Editing an antibody Fv against a DUF1905 domain-containing protein from Micrococcales

Target, the DUF1905 protein (possibly a single domain of it): MSIQTGPTDWQFTGAIGVDVKGDVWSCVEVPGSVEAFGTGRSVKVVATVDDQPWTGGLMPTGTGGHMLSVSAKLRKRLGKEIGDEVTVRITERLT

Starting Fv: VH: QVQLVQSGAEVKKPGASVKVSCKAFGYTFTRGSMHWVRQAPGQGLEWVGWINPNNGKTNYAQKFQGRVTMTRDTSISTAYMELSRLRSDDTAVYYCARLDHDEDFKEIWGQGTMVTVSS VL: DIQMTQSPSSVSASVGDRVTIACRASESVKYLVNWYQQRPGKAPQLLIYADEFLQSGVPSRFSGSGSGTDFTLTINSLQPEDFATYYCQQTDRKVDTFGGGTKLEIK

Structure prediction before any mutation:
Amino acid sequence: MSIQTGPTDWQFTGAIGVDVKGDVWSCVEVPGSVEAFGTGRSVKVVATVDDQPWTGGLMPTGTGGHMLSVSAKLRKRLGKEIGDEVTVRITERLT
Amino acid sequence: QVQLVQSGAEVKKPGASVKVSCKAFGYTFTRGSMHWVRQAPGQGLEWVGWINPNNGKTNYAQKFQGRVTMTRDTSISTAYMELSRLRSDDTAVYYCARLDHDEDFKEIWGQGTMVTVSS
Amino acid sequence: DIQMTQSPSSVSASVGDRVTIACRASESVKYLVNWYQQRPGKAPQLLIYADEFLQSGVPSRFSGSGSGTDFTLTINSLQPEDFATYYCQQTDRKVDTFGGGTKLEIK
């Protein structure tokens, strides 16, 4: 059953680092996202990353999924780098 | 400041080779692919290829396969594009560019290197 | 390599107009289309990546849409600084491909 727009509660853990055509981006993959959201198109969400606020668009990976960007500013606040694990909690689907 | 600085303009005869350099400043060179894009005078953008600076893996547009070689030297944070068997229609500005998804950075282009091939 | 066919090749418009630029891929590229702006004498600059994501600092009057093979860039309420050449780019394959460009000129 797809996650609809509006409030939700979906949590996962993943490492920062997504291989995009041999280049490692500072993102975390959203597991099973196409099935969960019912779309391969970008999805805007409200979330937390290690309990820090995050709002933005989940980007298509090009391989049938989505990824969440973990900015340099956010990584500094978390004390984390590419390779480190974060917990993402999506609390609302905006689109 | 994040910046890509390219080598200077080149004038070559048909049949020669040219090697353009692209030095990175202000970021970890091995993070992010380095793309090469050219633009002939008055024409559109043409993708040449890319290199992963970390492992040296490359992909080239079919048009350039067999004539282009992209390399890098991580000790000096520099990428290179060498184009051989030059023809007059290779006359173009050659850009290097890097994609970055950090909030504080955007895609960065070098200043361009004019390569002129004339008989 | 995937061909990206961009239309129109040029368009004349006035400040305040709404302009739409189209790009068609020879095969499905899902949502992995970027849009670039190039002002005369300057290197290109990324406007939109992955179909609809605005690059930091890009005004909201720019928008991207599309899927599969058909993509559009829309500029709502054209401003003087928007007169430039625009390029689409697919990034779904190992080899990237640019469209031929659309020159946006002041009427």

The site spanned strands, loops and a little helix. At the start, VH met target Asp23, Trp25, Ser26 and the helical Ala72 and Arg75, while VL covered target Lys21, Arg41, Ser42, Met59 and Gly62. Below, binder residues carry VH or VL, and all others belong to the target. Numbering runs sequentially along each chain, not by an antibody scheme.

Every structure and every effect on binding described here was computed, not measured. Each variant was built on the best design so far, called the reference, which was initially the starting Fv.

1. VH Arg31 to Gln, VH Gly32 to Tyr and VH Trp50 to Asp came out behind in the prediction. VH Arg31 had sat near the like-charged Arg75, VH Gly32 had grazed Asp23, and VH Trp50 had brushed Lys21 and Gly22. The variant could not be placed reliably, so its contacts offered no explanation.

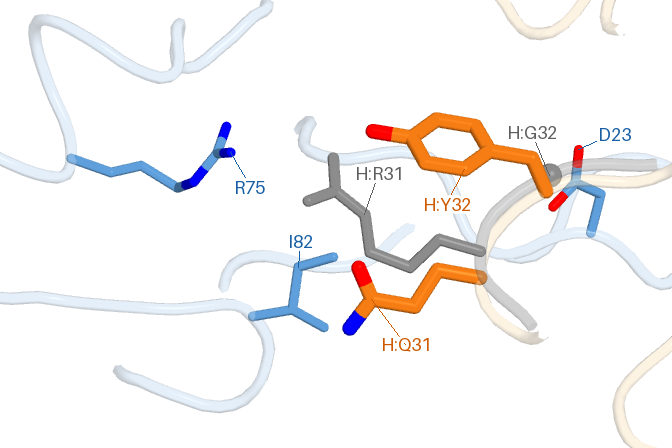
VH Arg31 to Gln and VH Gly32 to Tyr overlaid on the earlier pose, with old side chains gray, new ones orange, and target Asp23, Arg75 and Ile82 blue. Here and below, any dashes link polar atoms that lie close in one sampled model; some don't hold up in repeat predictions, and the text doesn't count them.

2. With VL Leu32 to Phe and VL Asp92 to Asn, predicted affinity fell. VL Leu32 had rested against Gly62, which VL Asp92 only just reached. A rigid ring may have been awkward so close to the target backbone, but the variant's placement was too uncertain to check.

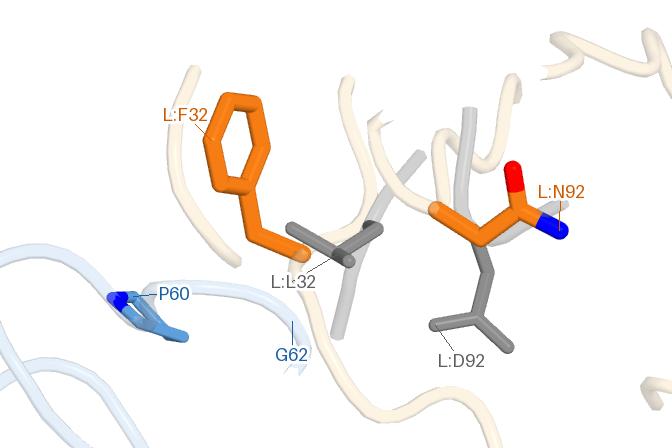
VL Leu32 to Phe and VL Asp92 to Asn, with target Pro60 and Gly62.

3. VL Tyr31 to Ser plus VL Tyr49 to Trp was disfavored by the calculation. VL Tyr31 in CDR-L1 had lain against Gly40, Arg41 and Pro60, and framework VL Tyr49 against Met59. Serine offers much less packing surface and tryptophan needs more room, but no dependable pose emerged to show whether either mattered.

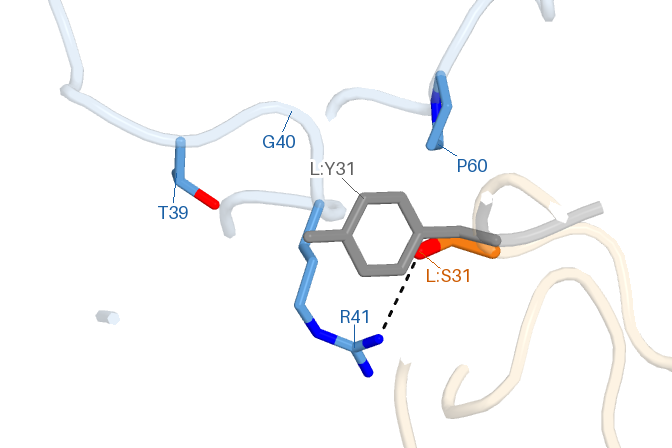
VL Tyr31 to Ser, with target Gly40, Arg41 and Pro60.

4. VH Asp102 to Glu, VL Lys30 to Leu and VL Glu52 to Met gave a predicted gain and became the reference. In CDR-H3, VH Glu102 kept the salt bridge to Arg75 but gave up a hydrogen bond to Ser26 and contact with Ala72. VL Leu30 settled against Gly62, which the lysine had only skimmed, and VL Met52 replaced a hydrogen bond to Ser42 with packing. VH Glu103 left Ser71, and VL Leu32 left Gly62. The new nonpolar contacts may have outweighed these losses, though no edit was tested alone.

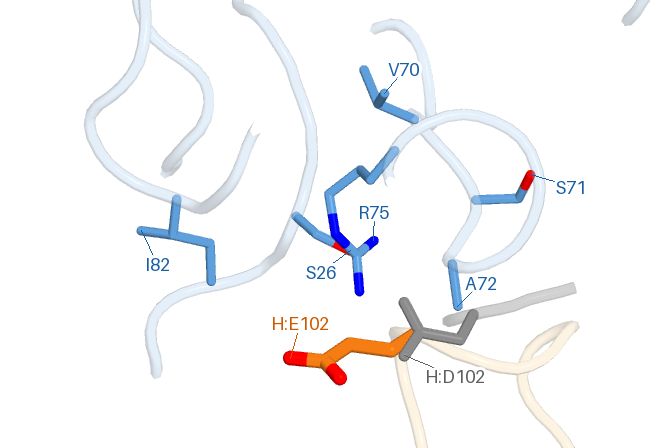
VH Asp102 to Glu, with target Ser26, Ala72 and Arg75.

5. After VH Arg31 to Lys and VL Arg93 to Ile, predicted affinity rose sharply, and both edits were kept. VH Lys31, though still positive, no longer stayed near Arg75. VL Ile93 lost the arginine's backbone hydrogen bond to Lys21 and touched Lys21 and Gly62 only lightly. The Fv also shifted: VH Leu99 reached Trp25, the VL Val29 backbone bonded to Arg41, and VL Leu30 made a main-chain hydrogen bond with Gly62, while VL Tyr31 stopped packing against Gly40 and Arg41. Reduced repulsion and better seating were plausible causes.

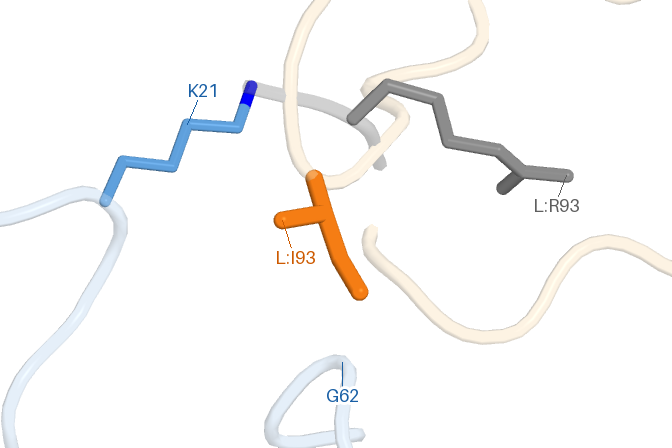
VL Arg93 to Ile, with target Lys21 and Gly62.

6. VH Gly32 to Leu, VL Asp51 to Ser and VL Phe53 to Leu brought a large predicted loss. In the reference, the VH Gly32 backbone bonded to Asp23. In CDR-L2, VL Asp51 held a salt bridge with Arg41 and a hydrogen bond to the Ser42 backbone, while VL Phe53 covered Ser42, Lys44 and Gly57. Removing both charge and ring from this loop probably hurt, but the variant had no trustworthy pose to confirm it.

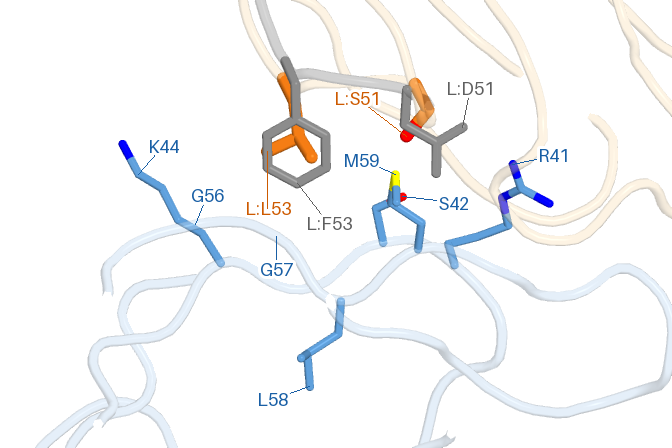
VL Phe53 to Leu and VL Asp51 to Ser overlaid on the earlier pose, with target Arg41, Ser42, Lys44 and Gly57.

7. With VH Phe105 to Trp, VL Val33 to Glu and VL Asp51 to Glu, the modelled interface deteriorated. VH Phe105 had contacted Trp25, Met59 and Ser69, whereas the bulkier tryptophan found no lasting partner. VL Glu51 kept the Arg41 salt bridge but lost the bond to the Ser42 backbone, suggesting that length mattered as well as charge. VL Glu33, like the valine, hardly reached Arg41. VL Leu30 also lost its bond with Gly62, and VL Leu32 its contact with Trp25.

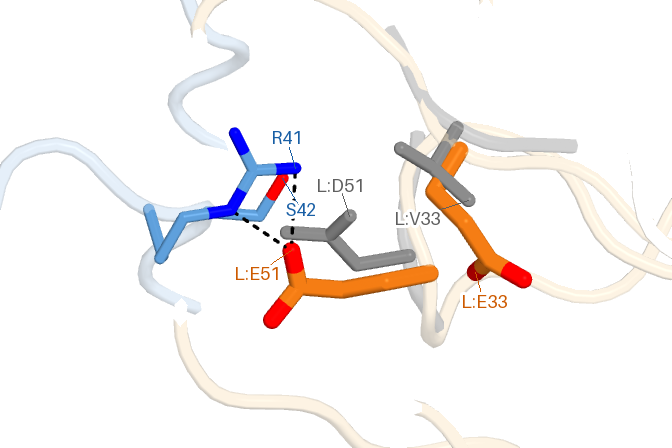
VL Asp51 to Glu and VL Val33 to Glu, with target Arg41 and Ser42.

8. VH Leu99 to Ile with VL Asp51 to Gln came out far behind in the prediction. Isoleucine, which branches nearer the backbone, did not keep the leucine's contact with Trp25. Neutral VL Gln51 lost both the Arg41 salt bridge and the Ser42 hydrogen bond. Arg41 gained contact with VL Ser67 but parted from VL Tyr31 and VL Phe71, and the bond between VL Leu30 and Gly62 disappeared. The aspartate may have been holding Arg41 in place for several partners.

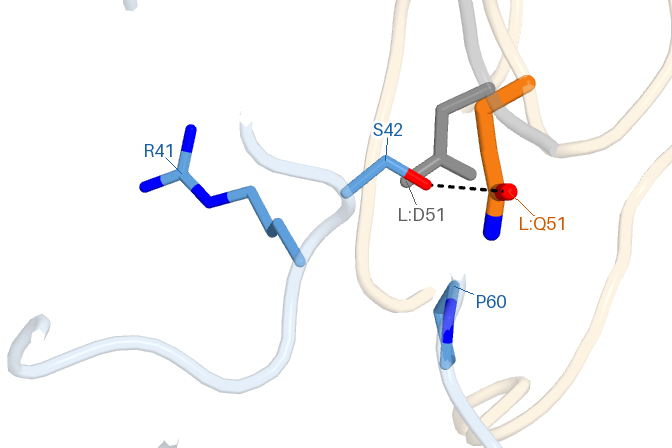
VL Asp51 to Gln, with target Arg41, Ser42 and Pro60.

9. VL Tyr31 to Val and VL Ile93 to Leu lowered predicted affinity. VL Val31 kept the backbone bond to Arg41 but none of the ring's packing against Val20, Lys21, Thr61 and Gly62. VL Leu93 picked up Val20 and Thr61, apparently too little to compensate. CDR-H3 also rearranged: VH Asp100 paired with Lys21 and, with VH Glu102, replaced VH Leu99 and VH His101 on Trp25, while the Arg75 salt bridge broke.

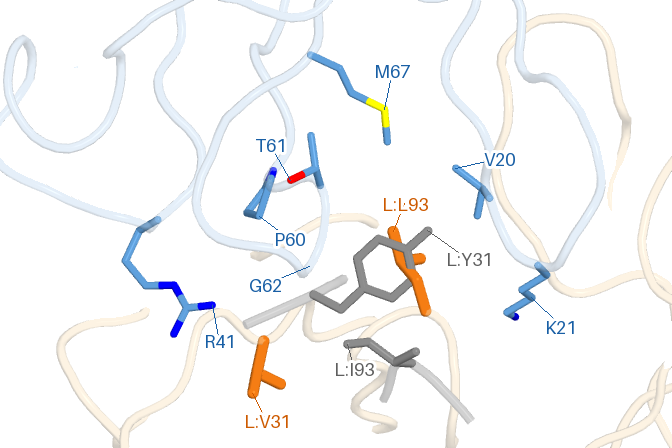
VL Tyr31 to Val and VL Ile93 to Leu, with target Val20, Lys21, Arg41, Thr61 and Gly62.

10. For VH Leu99 to Phe and VH His101 to Gly, the result was a predicted loss. VH Phe99 still lay against Trp25, but VH Gly101 lacked the histidine's packing there and its hydrogen bond to the Ser26 backbone. VH Glu102 exchanged its Arg75 salt bridge for contact with Ile82. Besides removing a ring, glycine may have loosened the loop.

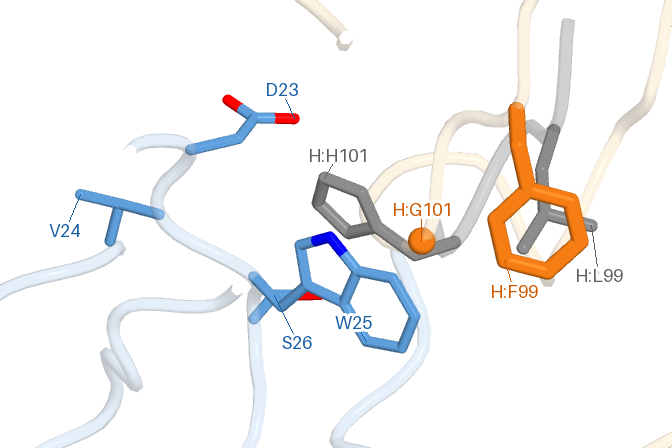
VH His101 to Gly and VH Leu99 to Phe, with target Trp25 and Ser26.

11. VL Leu30 to Arg with VL Val95 to Ala was favored by the calculation and became the reference. VL Arg30 preserved both the main-chain bond and the packing with Gly62, while VL Ala95, like the valine, had no persistent target contact. VL Ile93 closed onto Lys21, and VL Tyr31 let go of Val20. These small changes did not clearly explain the gain.

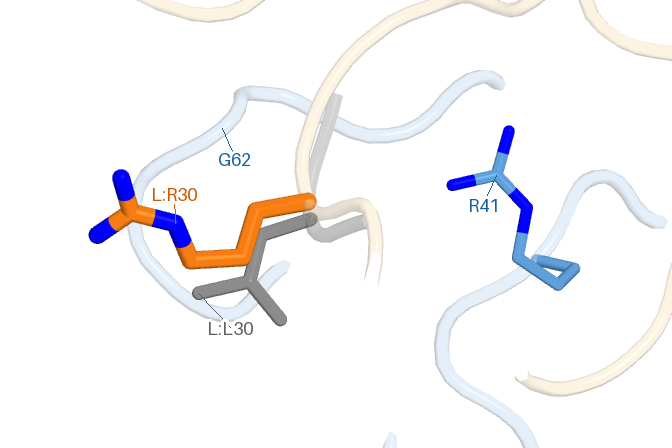
VL Leu30 to Arg, with target Arg41 and Gly62.

12. With VH Trp50 to Tyr, VL Tyr31 to Asp and VL Val33 to Trp, predicted affinity fell steeply. VH Tyr50 made firmer contact with Lys21, but VL Asp31 lost the tyrosine's hold on Lys21, Thr61, Gly62 and Arg41, and VL Trp33 stayed off the target. The Fv moved, taking VH Leu99 and VH His101 off Trp25 and breaking a main-chain bond between VH Glu102 and Ala72. New VH contacts along Val24 to Ser26 evidently fell short. A small charged group was probably a poor substitute for a well-packed ring.

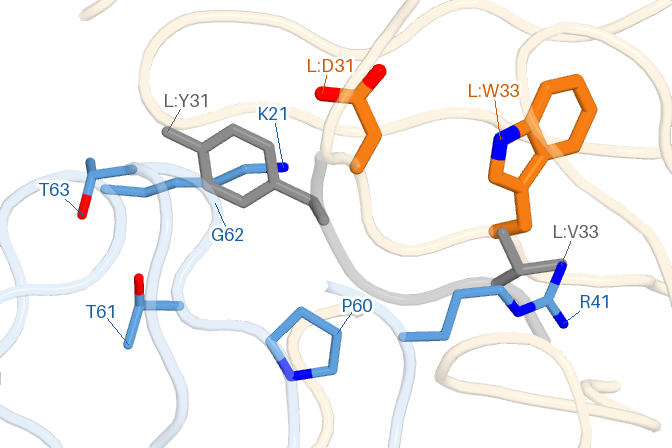
VL Tyr31 to Asp and VL Val33 to Trp, with target Lys21, Arg41, Thr61 and Gly62.

13. VL Tyr31 to Phe and VL Asp96 to Tyr finished behind the reference in the prediction. VL Phe31 kept the tyrosine's contacts and added Val20 and Pro60. VL Tyr96 touched and hydrogen-bonded to Lys21, but the salt bridge was gone. VH Glu102 also left Ala72 for Trp25 and bonds to Ser26, as VH Leu99 and VH His101 came off Trp25. The missing charge pair was a reasonable suspect, though it was not isolated.

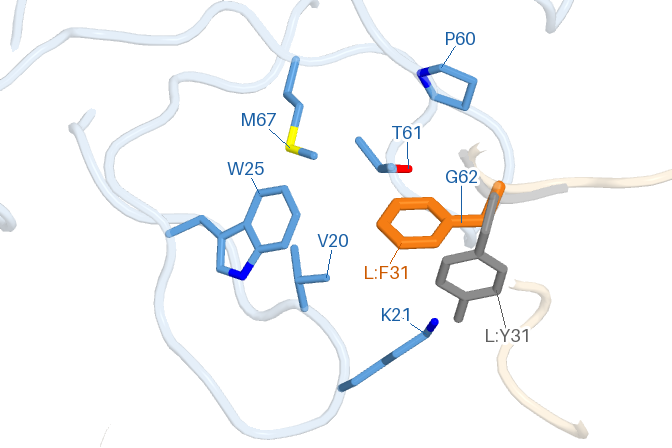
VL Tyr31 to Phe, with target Val20, Lys21, Pro60, Thr61 and Gly62.

14. VH His101 to Trp plus VL Ile93 to Gln was strongly disfavored by the calculation. VH Trp101 merely brushed Trp25 and Met59 and made no bond to Ser26, as though too large for the histidine's place. Polar VL Gln93 largely withdrew from Lys21. Contacts from VH Leu99 to Trp25 and VH Glu102 to Ala72 went too, as did VL Arg30's packing against Gly62, although VH Glu102 bonded to Ser26 and VL Tyr31 reached Pro60.

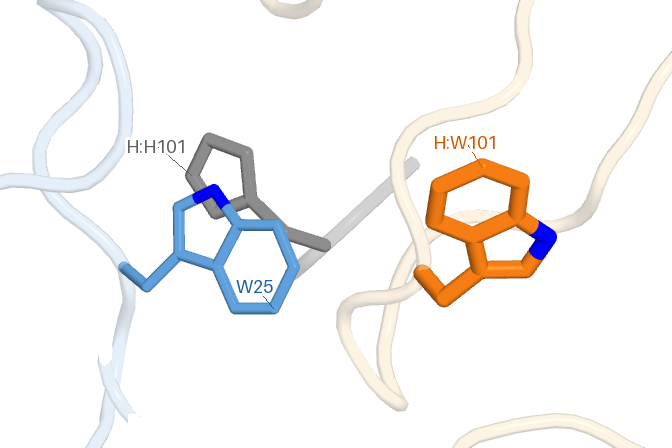
VH His101 to Trp beside target Trp25, with the old binder overlaid on the new pose.

15. Following VH Glu102 to Arg and VL Arg30 to Gln, the modelled interface deteriorated. VH Arg102 abandoned Ser26, Ala72 and Arg75 to pair with Asp23 and lie on Trp25, which lost VH Leu99, VH His101 and VH Phe105. VH Glu103 and VH Asp104 found Ser69 and Ser71, respectively, but VH Asp100 approached the like-charged Asp23. VL Gln30 kept only the main-chain bond with Gly62. The charge reversal seemed to have bought a new salt bridge at the expense of CDR-H3 packing.

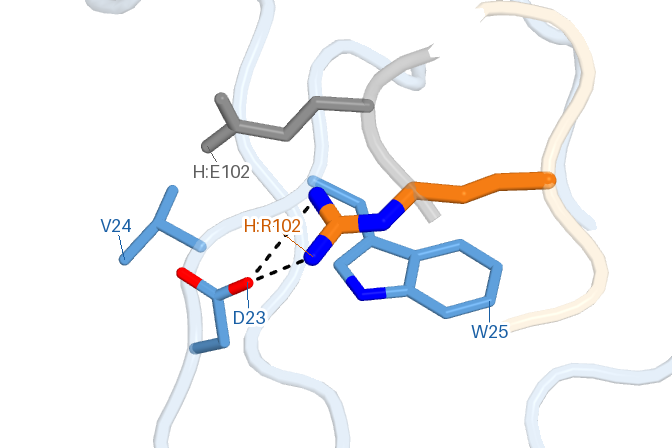
VH Glu102 to Arg beside target Asp23, Val24 and Trp25, with the old binder overlaid on the new pose.

The best design was variant 11, which came out far ahead of the start in the prediction and had a confidently modelled interface. It carried VH Arg31 to Lys, VH Asp102 to Glu, VL Lys30 to Arg (by way of Leu), VL Glu52 to Met, VL Arg93 to Ile and VL Val95 to Ala.

Final Fv: VH: QVQLVQSGAEVKKPGASVKVSCKAFGYTFTKGSMHWVRQAPGQGLEWVGWINPNNGKTNYAQKFQGRVTMTRDTSISTAYMELSRLRSDDTAVYYCARLDHEEDFKEIWGQGTMVTVSS VL: DIQMTQSPSSVSASVGDRVTIACRASESVRYLVNWYQQRPGKAPQLLIYADMFLQSGVPSRFSGSGSGTDFTLTINSLQPEDFATYYCQQTDIKADTFGGGTKLEIK

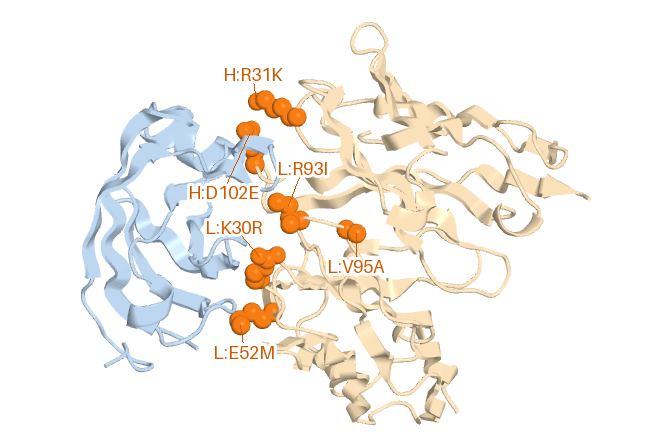
The whole final complex, with the target pale blue, the binder pale orange and side chains that differ from the start as orange spheres.

Because edits always came in groups, the preferences at single positions were inferences. The predictions favored acidic partners for the target's basic residues: a short VL Asp51 for Arg41 and the adjacent Ser42 backbone, VL Asp96 for Lys21, and VH Glu102 for Arg75. Around Trp25 they favored closely fitting VH Leu99, VH His101, VH Phe105 and VL Leu32. They also favored an aromatic ring at VL position 31 against Lys21, Thr61 and Gly62, VL Tyr49 on Met59, nonpolar VL Met52 and VL Phe53 over Ser42, and VL Ile93 beside Lys21, with the CDR-L1 backbone bonded to Arg41 and Gly62.

By the same predictions, the things to avoid were neutralizing or reversing those acids, lengthening VL Asp51, stripping the ring from VL Tyr31 or VH His101, holding a positive charge near Arg75, and putting tryptophan where a smaller ring already fitted.